# An antibody Fv against a PTS EIIA type-4 domain-containing protein

We begin with an antibody Fv whose heavy chain (HC) and light chain (LC) lie across a mostly helical face of our target, a PTS EIIA type-4 domain-containing protein from Bacillota. Every structure and outcome we discuss is a prediction, and none comes from an experiment.

Here is the target: MKYLLLVSHGGFAEGLKTSLAMFVGEKSERVLAIGLKDGESSTNFGKRFKESLSKFSTDDTFVVLGDIIGGSPLTTVCNLLAESGRADSLILGGMNLPLAINVVLQMDDLPAAKLAEIAITEGRNALKRMELTASDDDDEDEEI

And here is the starting design: VH: QITLKESGPTLVKPTQTLTLTCTFSGFSLSLLMLRASWIRQPPGKALEWLASIDYVDNKYYNPSLKSRLTVTKDTSKNQVVLTMTNMDPVDTATYYCARIYLFILDYWGQGTLVTVSS VL: DIQMTQSPSSLSTSVGDRVTITCRASQDIYKRLAWYQQKPGKAPKLLIYDATKLQSGVASRFSGSGSGTDFTFTISSLQPEDVATYFCQQYLSTPLTFGQGTKLEIK

Structure prediction before any mutation:
């Protein structure tokens, strides 16, 4: 079975999991979250992740979302996945809620490269400046 | 509960600009992962997607028609507006608005027939 | 652009018969395919999404199968109310594209 694994510094991964559950229904059961605690060593974090991973069969696969590429939580998880025979796991960083929604809803239906392309595009497109007042006034002031 | 209704002119002369409004009820245009879409169907022909606008105002256009199309959204009125310039008799079609939610075109308006004729 | 080729263009058959309609994509669309029913003078109605999943409120006699480029829509036992035109649609990428439709009639 394929799972979505959220990895972060602090409680961001768990928080994102709870938000994701509001949109994806039963697929939220396919979502796992682990965060590096304040003051926790990467060795101890790795032990916690390894214990969680041991509950899965060798047939289970993961798509990994991290908060920061190159951060200790994501690096530790990726190394342990590789050691477990999962070196080909899709890994994305800079996670946000639209990116996570796109991944969990489409990860069963799309290969890794296409999934990454679509999810990254949607995640980036969601990062916009919101204008509260500009459009109506501008239209009325212009000659048309 | 969920309804979409197209409104606008039913007869347009060649070269004129068509403006259609879609009014949505039963959900908000700010709903996460929502896109409002315009699709047309010429008599006896296949459906053709025209444009979409999403919950954060990204706009998507059919490349074959992009120079003629503008889509806008007014979230406070729960309305989406399509503008299509330089209308031609070949643009005679039923124009639908529709909802894409979580990638799926799940609700359609009843459609409005627009005839382009001298 | 992803082209959708649908066959047959029309089909005439009897109540109770099994109906099969096919749709081919010009490139791999995985399972990003929907099937619609359109009755004369009405808007399309979504029947099947993700190639195989039945939309809520749709009768169980409707089904879909396939992935990649080749897809099949089936009515297991045709009913009088199923007289309509049926369309496939890909939603992998923009522009969203539709099959030309299959007009289904009862003999």
């Amino acid at each position: 079975m394929k799972y979505l694994l959220l990895v972060s510094h602090g409680g961001f991964a768990e928080g994102l999991k709870t938000s994701l559950a509001m949109f994806v229904g039963e697929k939220s059961e396919r979502v796992l979250a682990i965060g590096l605690k304040d003051g926790e060593s990467s060795t101890n974090f790795g032990k916690r992740f390894k214990e969680s991973l041991s509950k899965f069969s060798t047939d289970d696969t993961f798509v990994v979302l991290g908060d920061i590429i190159g951060g200790s939580p994501l690096t530790t998880v990726c190394n342990l996945l590789a050691e477990s025979g999962r070196a080909d796991s899709l890994i994305l960083g800079g996670m946000n809620l639209p990116l996570a929604i796109n991944v969990v809803l489409q990860m069963d239906d799309l290969p890794a490269a296409k999934l990454a392309e679509i999810a990254i595009t949607e995640g980036r497109n969601a990062l916009k400046r919101m204008e509260l007042t500009a459009s109506d006034d501008d239209d009325e002031d212009e000659e048309i | 509960q969920i309804t979409l209704k197209e409104s606008g002119p039913t007869l347009v002369k060649p070269t004129q600009t068509l403006t259609l409004t879609c009014t949505f009820s039963g959900f908000s245009l700010s709903l996460l992962m929502l896109r409002a879409s315009w699709i047309r169907q010429p008599p006896g022909k296949a459906l053709e997607w025209l444009a979409s606008i999403d919950y954060v105002d990204n706009k998507y256009y059919n490349p074959s028609l992009k120079s003629r199309l503008t889509v806008t959204k007014d979230t406070s009125k729960n309305q989406v507006v399509l503008t299509m310039t330089n209308m031609d008799p070949v643009d005679t079609a039923t124009y639908y608005c529709a909802r894409i939610y979580l990638f799926i075109l799940d609700y359609w308006g009843q459609g409005t027939l627009v005839t382009v004729s001298s | 652009d992803i082209q959708m080729t649908q066959s047959p263009s029309s089909l005439s058959t009897s109540v109770g018969d099994r109906v099969t309609i096919t749709c081919r994509a010009s490139q791999d669309i995985y399972k990003r395919l929907a099937w619609y029913q359109q009755k004369p003078g009405k808007a399309p109605k979504l029947l099947i999404y993700d190639a195989t999943k039945l939309q809520s409120g749709v009768a169980s006699r409707f089904s879909g199968s396939g992935s990649g480029t080749d897809f099949t829509f089936t009515i297991s036992s045709l009913q009088p109310e199923d007289v309509a035109t049926y369309f496939c649609q890909q939603y992998l990428s923009t522009p969203l594209t539709f099959g030309q439709g299959t007009k289904l009639e009862i003999k």

We number sequentially along each chain, and residues without HC or LC belong to the target.

HC L32 rests against F23 and I101, while HC L102 and HC F103 gather around L105. HC R35 forms a salt bridge with E122, and the second heavy-chain loop hydrogen-bonds to N125 and K128. LC Y30 covers L110, P111 and K114, and LC R32 hydrogen-bonds to Q106. Like charges also meet, with LC D50 near D109 and LC K53 near K27. This is our first baseline, the best design so far, on which the next variant is built.

## HC R35K and HC Y55W

The binder bearing HC R35K and HC Y55W is predicted to stick about as well as the baseline. Lysine preserves the salt bridge to E122, tryptophan settles against P98 and A126, which tyrosine only grazes, and HC Y60 gains a hydrogen bond to N125. The added contact brings no clear benefit, so we keep neither replacement.

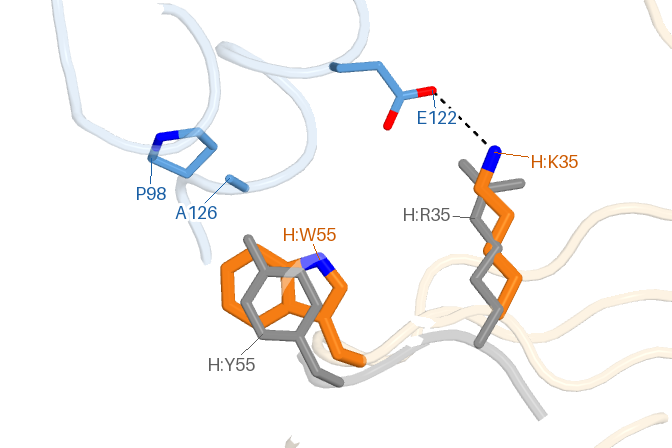
HC Y55W and HC R35K appear with P98, E122 and A126, with old side chains gray, new ones orange and target residues blue. Dashes in these pictures mark polar contacts in a single prediction; a bond that most other predictions lack is treated as absent in the text.

## HC L31E, LC I29V and LC R32Q

Should we make HC L31E, LC I29V and LC R32Q, recognition is expected to deteriorate. The first two positions have no lasting contact with the target, before or after. The glutamine keeps the bond to Q106 and adds contact with L110, while HC Y60 reaches N125 and HC F103 meets E122. These contacts do not explain the decline, and the baseline stays.

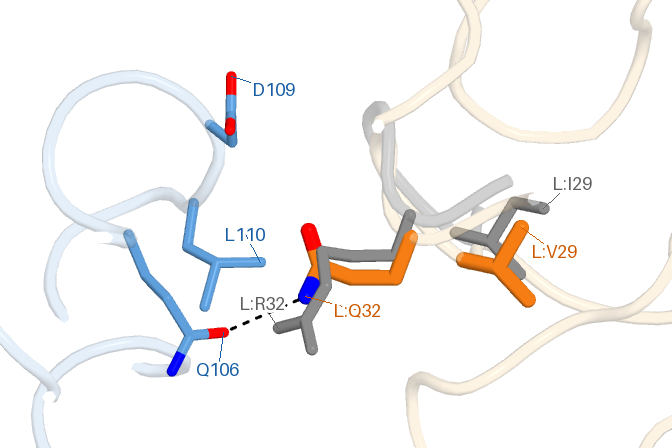
LC R32Q and LC I29V are shown with Q106, D109 and L110.

## LC R32Q and LC K53S

Carrying LC R32Q and LC K53S, the binder forms a modelled interaction that roughly matches the baseline's. Glutamine again bonds to Q106 and leans on L110, and serine removes the positive charge near K27. That repulsion may cost little, and we carry neither replacement forward.

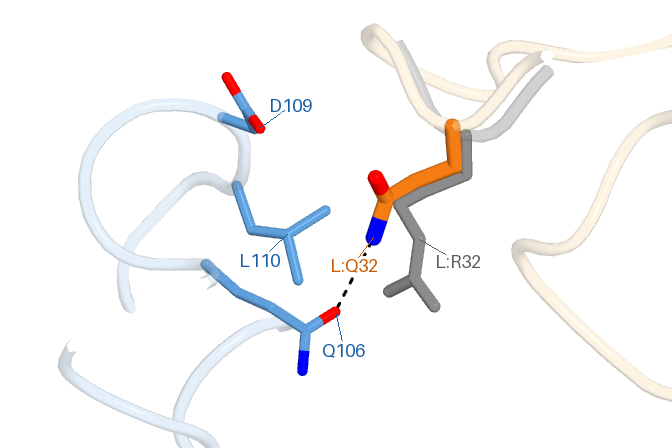
LC R32Q is shown with Q106, D109 and L110.

## HC F103L, LC R32Q and LC Y91R

If we introduce HC F103L, LC R32Q and LC Y91R, we see far tighter predicted binding. The leucine holds L105 and Q106 but gives up N102. LC R91 just brushes Q106, where tyrosine has no steady contact.

Now consider D109. LC Q32 hydrogen-bonds to it instead of Q106 and lies against L110, LC K31 gains a backbone hydrogen bond with it, and LC D50 no longer sits close to its charge. Perhaps the smaller leucine and the added positive charge let the light chain settle more comfortably there. All three replacements enter our new baseline.

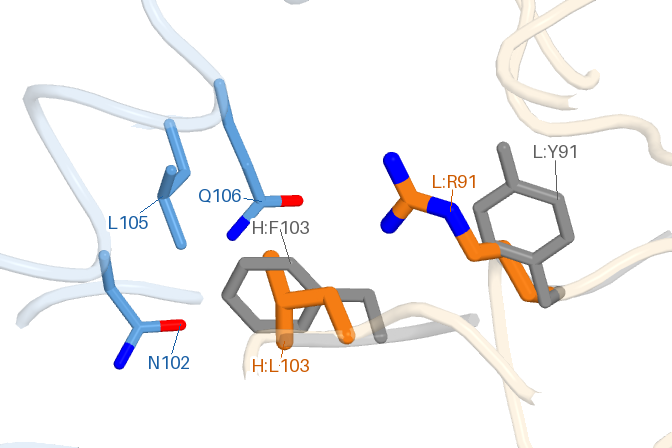
HC F103L and LC Y91R are shown with N102, L105 and Q106.

## HC N58D and HC L103S

With HC N58D and HC L103S, the computed interaction is severely undermined. This variant cannot be placed reliably, so we have only the old contacts to reason from. HC N58 bonds to K128 and the backbone of N125, and aspartate lacks its hydrogen-bond donor. Serine lacks the hydrophobic bulk that meets L105 and Q106. Either loss could matter, and we keep the baseline.

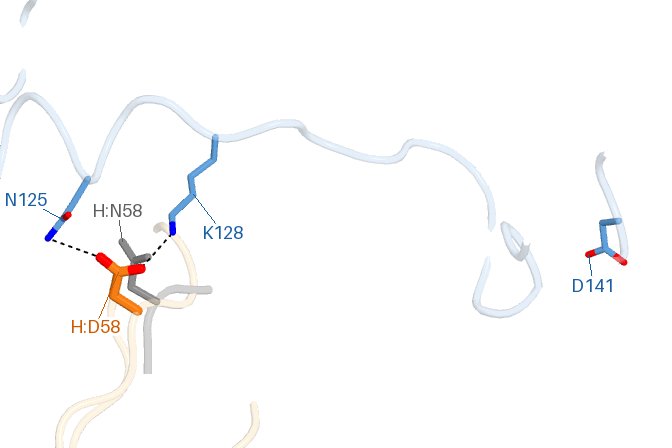
HC N58D is shown with N125, K128 and D141.

## HC L32A and HC R35K

The binder bearing HC L32A and HC R35K is predicted to stick better than the baseline. Alanine still touches F23, lysine still pairs with E122, and HC V56 loses its backbone bond to K128, so the contacts offer no obvious reason. A smaller residue may fit more easily beside F23, but we cannot separate its effect from the lysine's. Both replacements join the baseline.

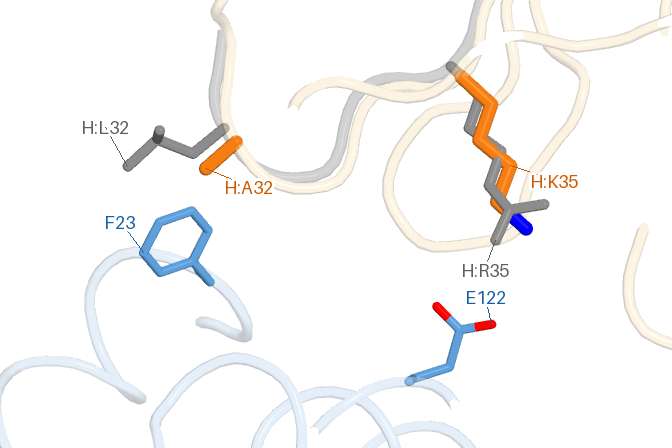
HC L32A and HC R35K are shown with F23 and E122.

## HC Y61R, LC K31H and LC Q32Y

Should we make HC Y61R, LC K31H and LC Q32Y, predicted recognition deteriorates. HC position 61 makes no steady contact either way. Histidine loses the backbone bond with D109, and tyrosine, although it lies against Q106, D109 and L110, bonds to Q106 instead of D109. The binder shifts, and HC L102 leaves F23. Extra bulk seems a poor trade for the D109 bonds, so the baseline stands.

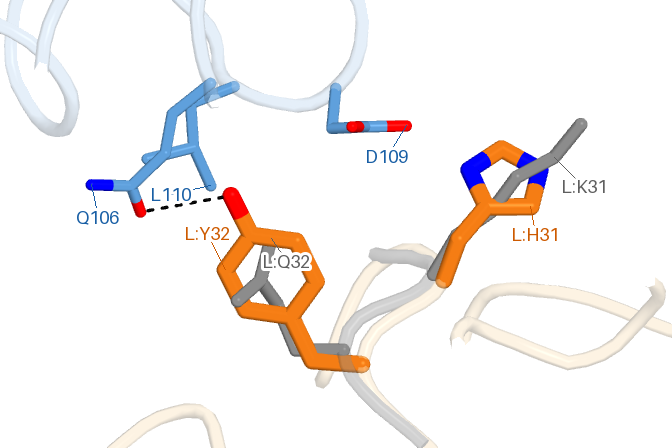
LC Q32Y and LC K31H are shown with Q106, D109 and L110.

## HC M33Y and LC Y30M

Carrying HC M33Y and LC Y30M, the binder forms a far weaker modelled interaction, with no dependable placement. In the baseline, HC M33 nestles against P98 and I101, and LC Y30 against L110 and P111. A rigid ring may crowd the first site, or a flexible methionine may cover the second poorly. We keep neither.

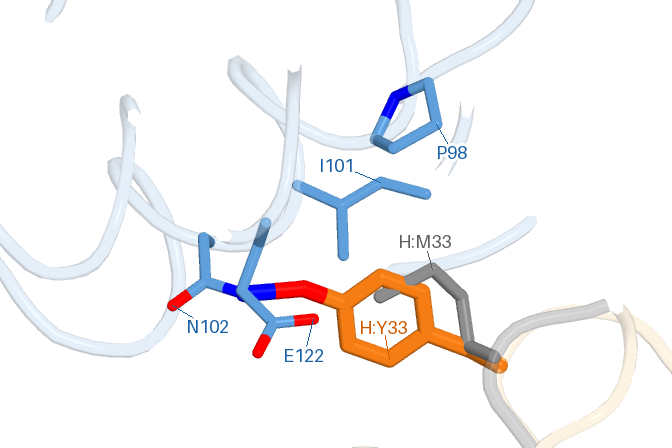
HC M33Y is shown with P98, I101, N102 and E122.

## HC S28P, HC V56I and HC L103S

If we introduce HC S28P, HC V56I and HC L103S, we see looser predicted binding. HC position 28 stays out of contact. Isoleucine adds contact with A126 and a backbone bond to K128, and LC Q32 gains a bond to Q106. Serine, however, only skims N102, L105 and Q106. Losing leucine's packing plausibly outweighs those gains, and the baseline remains.

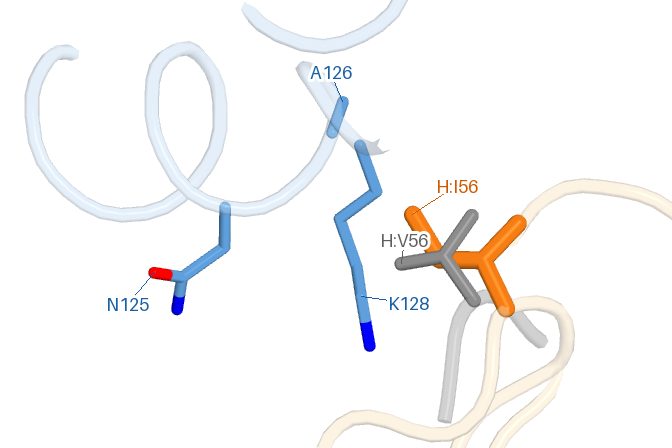
HC V56I is shown with N125, A126 and K128.

## HC V56D, HC K59R and LC L92I

With HC V56D, HC K59R and LC L92I, the computed interaction is undermined. Aspartate adds a backbone bond to K128, HC position 59 remains unengaged, and isoleucine trades glancing contact with L110 and I118 for packing against K114. Meanwhile, HC K35 loses its salt bridge to E122 and HC N58 its bond to N125. Those indirect losses may explain the result, and we leave the baseline alone.

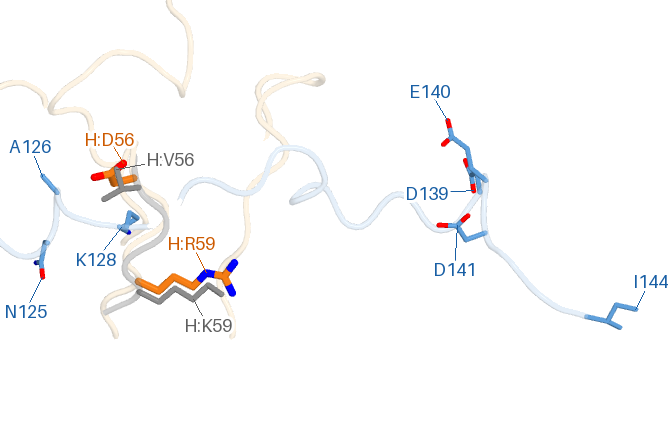
HC V56D and HC K59R are shown with target residues including N125, A126, K128 and E140.

## HC V56I, HC L103P and LC K53V

The binder bearing HC V56I, HC L103P and LC K53V is predicted to stick far worse than the baseline. Isoleucine again engages A126 and K128, valine removes the charge near K27, HC D57 bonds to K128, and LC Y30 reaches K114. But proline scarcely meets L105 and Q106, and HC L102 loses F23. Proline may both reduce packing and distort the loop. We set this variant aside.

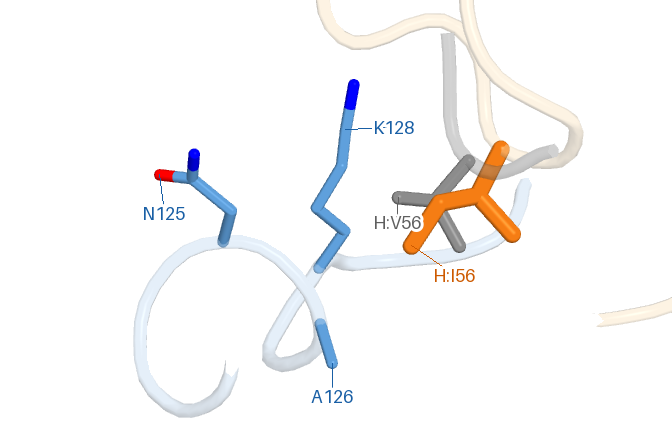
HC V56I is drawn beside N125, A126 and K128.

## HC V56A and HC L102Y

Should we make HC V56A and HC L102Y, recognition is expected to worsen. Alanine only grazes N125 and K128. Tyrosine keeps F23 and L105 and adds a hydrogen bond to the F23 backbone, but the binder shifts. HC M33 leaves P98, HC K35 loses E122, and LC Q32 swaps D109 for Q106. Accommodating the ring may disturb the wider interface, so we retain the baseline.

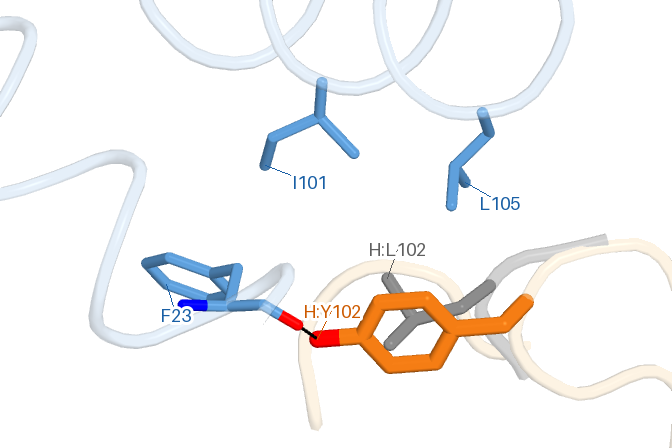
HC L102Y is shown with F23, I101 and L105.

## HC Y60F, HC L103T and LC R91G

Carrying HC Y60F, HC L103T and LC R91G, the binder forms a far weaker predicted interaction, and its position is uncertain. In the baseline, HC Y60 and LC R91 only brush N125 and Q106, respectively, while HC L103 sits against L105 and Q106. Threonine offers less hydrophobic surface, and glycine removes a charge and may loosen its loop. We cannot single out a cause, and we keep none of them.

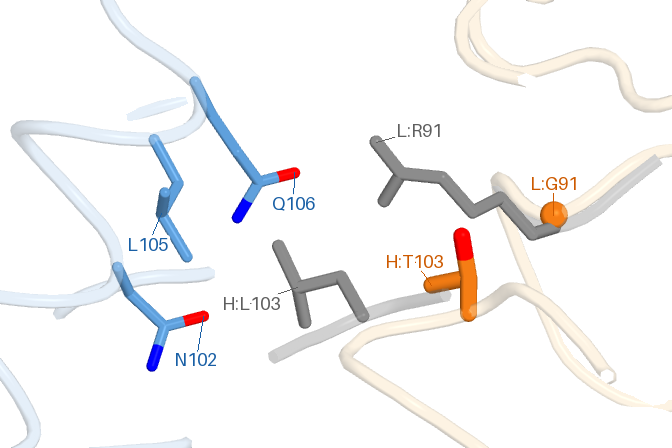
HC L103T and LC R91G are laid onto the baseline's pose, with N102, L105 and Q106.

## HC L103F and LC R91Y

If we introduce HC L103F and LC R91Y, restoring two starting residues, we see far looser predicted binding. Phenylalanine meets N102 and L105, and tyrosine finds no steady partner. LC Q32 returns from D109 to Q106, LC K31 loses its bond with D109, and LC D50 again approaches that negative charge. This suggests that the arrangement around D109 needs HC L103, LC R91 or both, and that glutamine alone is insufficient. The baseline holds.

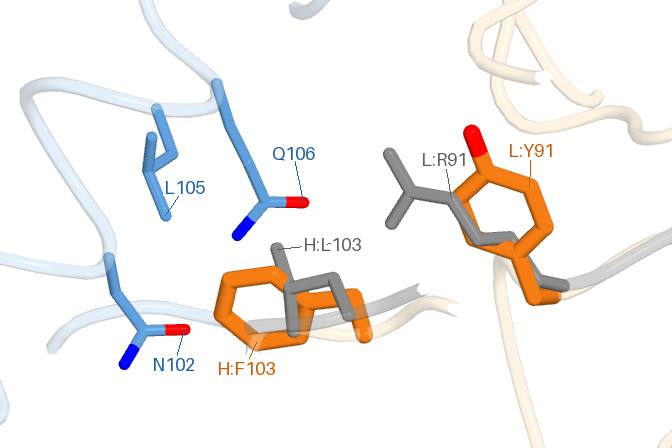
HC L103F and LC R91Y are shown with N102, L105 and Q106.

## The replacements carried forward

Our best design carries HC L32A, HC R35K, HC F103L, LC R32Q and LC Y91R. It is predicted to bind far better than the start, with a confidently modelled interface.

Here is its sequence: VH: QITLKESGPTLVKPTQTLTLTCTFSGFSLSLAMLKASWIRQPPGKALEWLASIDYVDNKYYNPSLKSRLTVTKDTSKNQVVLTMTNMDPVDTATYYCARIYLLILDYWGQGTLVTVSS VL: DIQMTQSPSSLSTSVGDRVTITCRASQDIYKQLAWYQQKPGKAPKLLIYDATKLQSGVASRFSGSGSGTDFTFTISSLQPEDVATYFCQQRLSTPLTFGQGTKLEIK

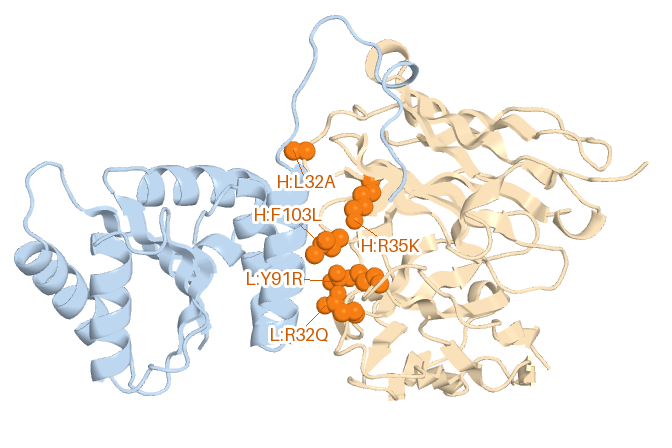
The whole final complex shows the target in pale blue, the binder in pale orange and side chains that differ from the start as orange spheres.

So what does this target want? The predictions favor modestly sized hydrophobic side chains against its helices: HC A32 at F23, HC M33 at P98 and I101, HC L102 at F23 and L105, and HC L103 at L105 and Q106, accompanied by LC R91.

Around them, they favor a positive HC K35 facing E122, an amide at HC N58 bonding to N125 and K128, and HC V56 alongside K128. In the light chain, they favor aromatic LC Y30 over L110 and P111, with LC Q32 and a backbone bond from LC K31 engaging D109.

They disfavor variants with serine, threonine, proline or phenylalanine at HC 103, tyrosine at HC 33, HC 102 or LC 32, or aspartate at HC 56 or HC 58, although each comes with other replacements. Above all, they argue against adding a local contact at the expense of the packing at L105, the salt bridge to E122 or the hydrogen bonds to D109.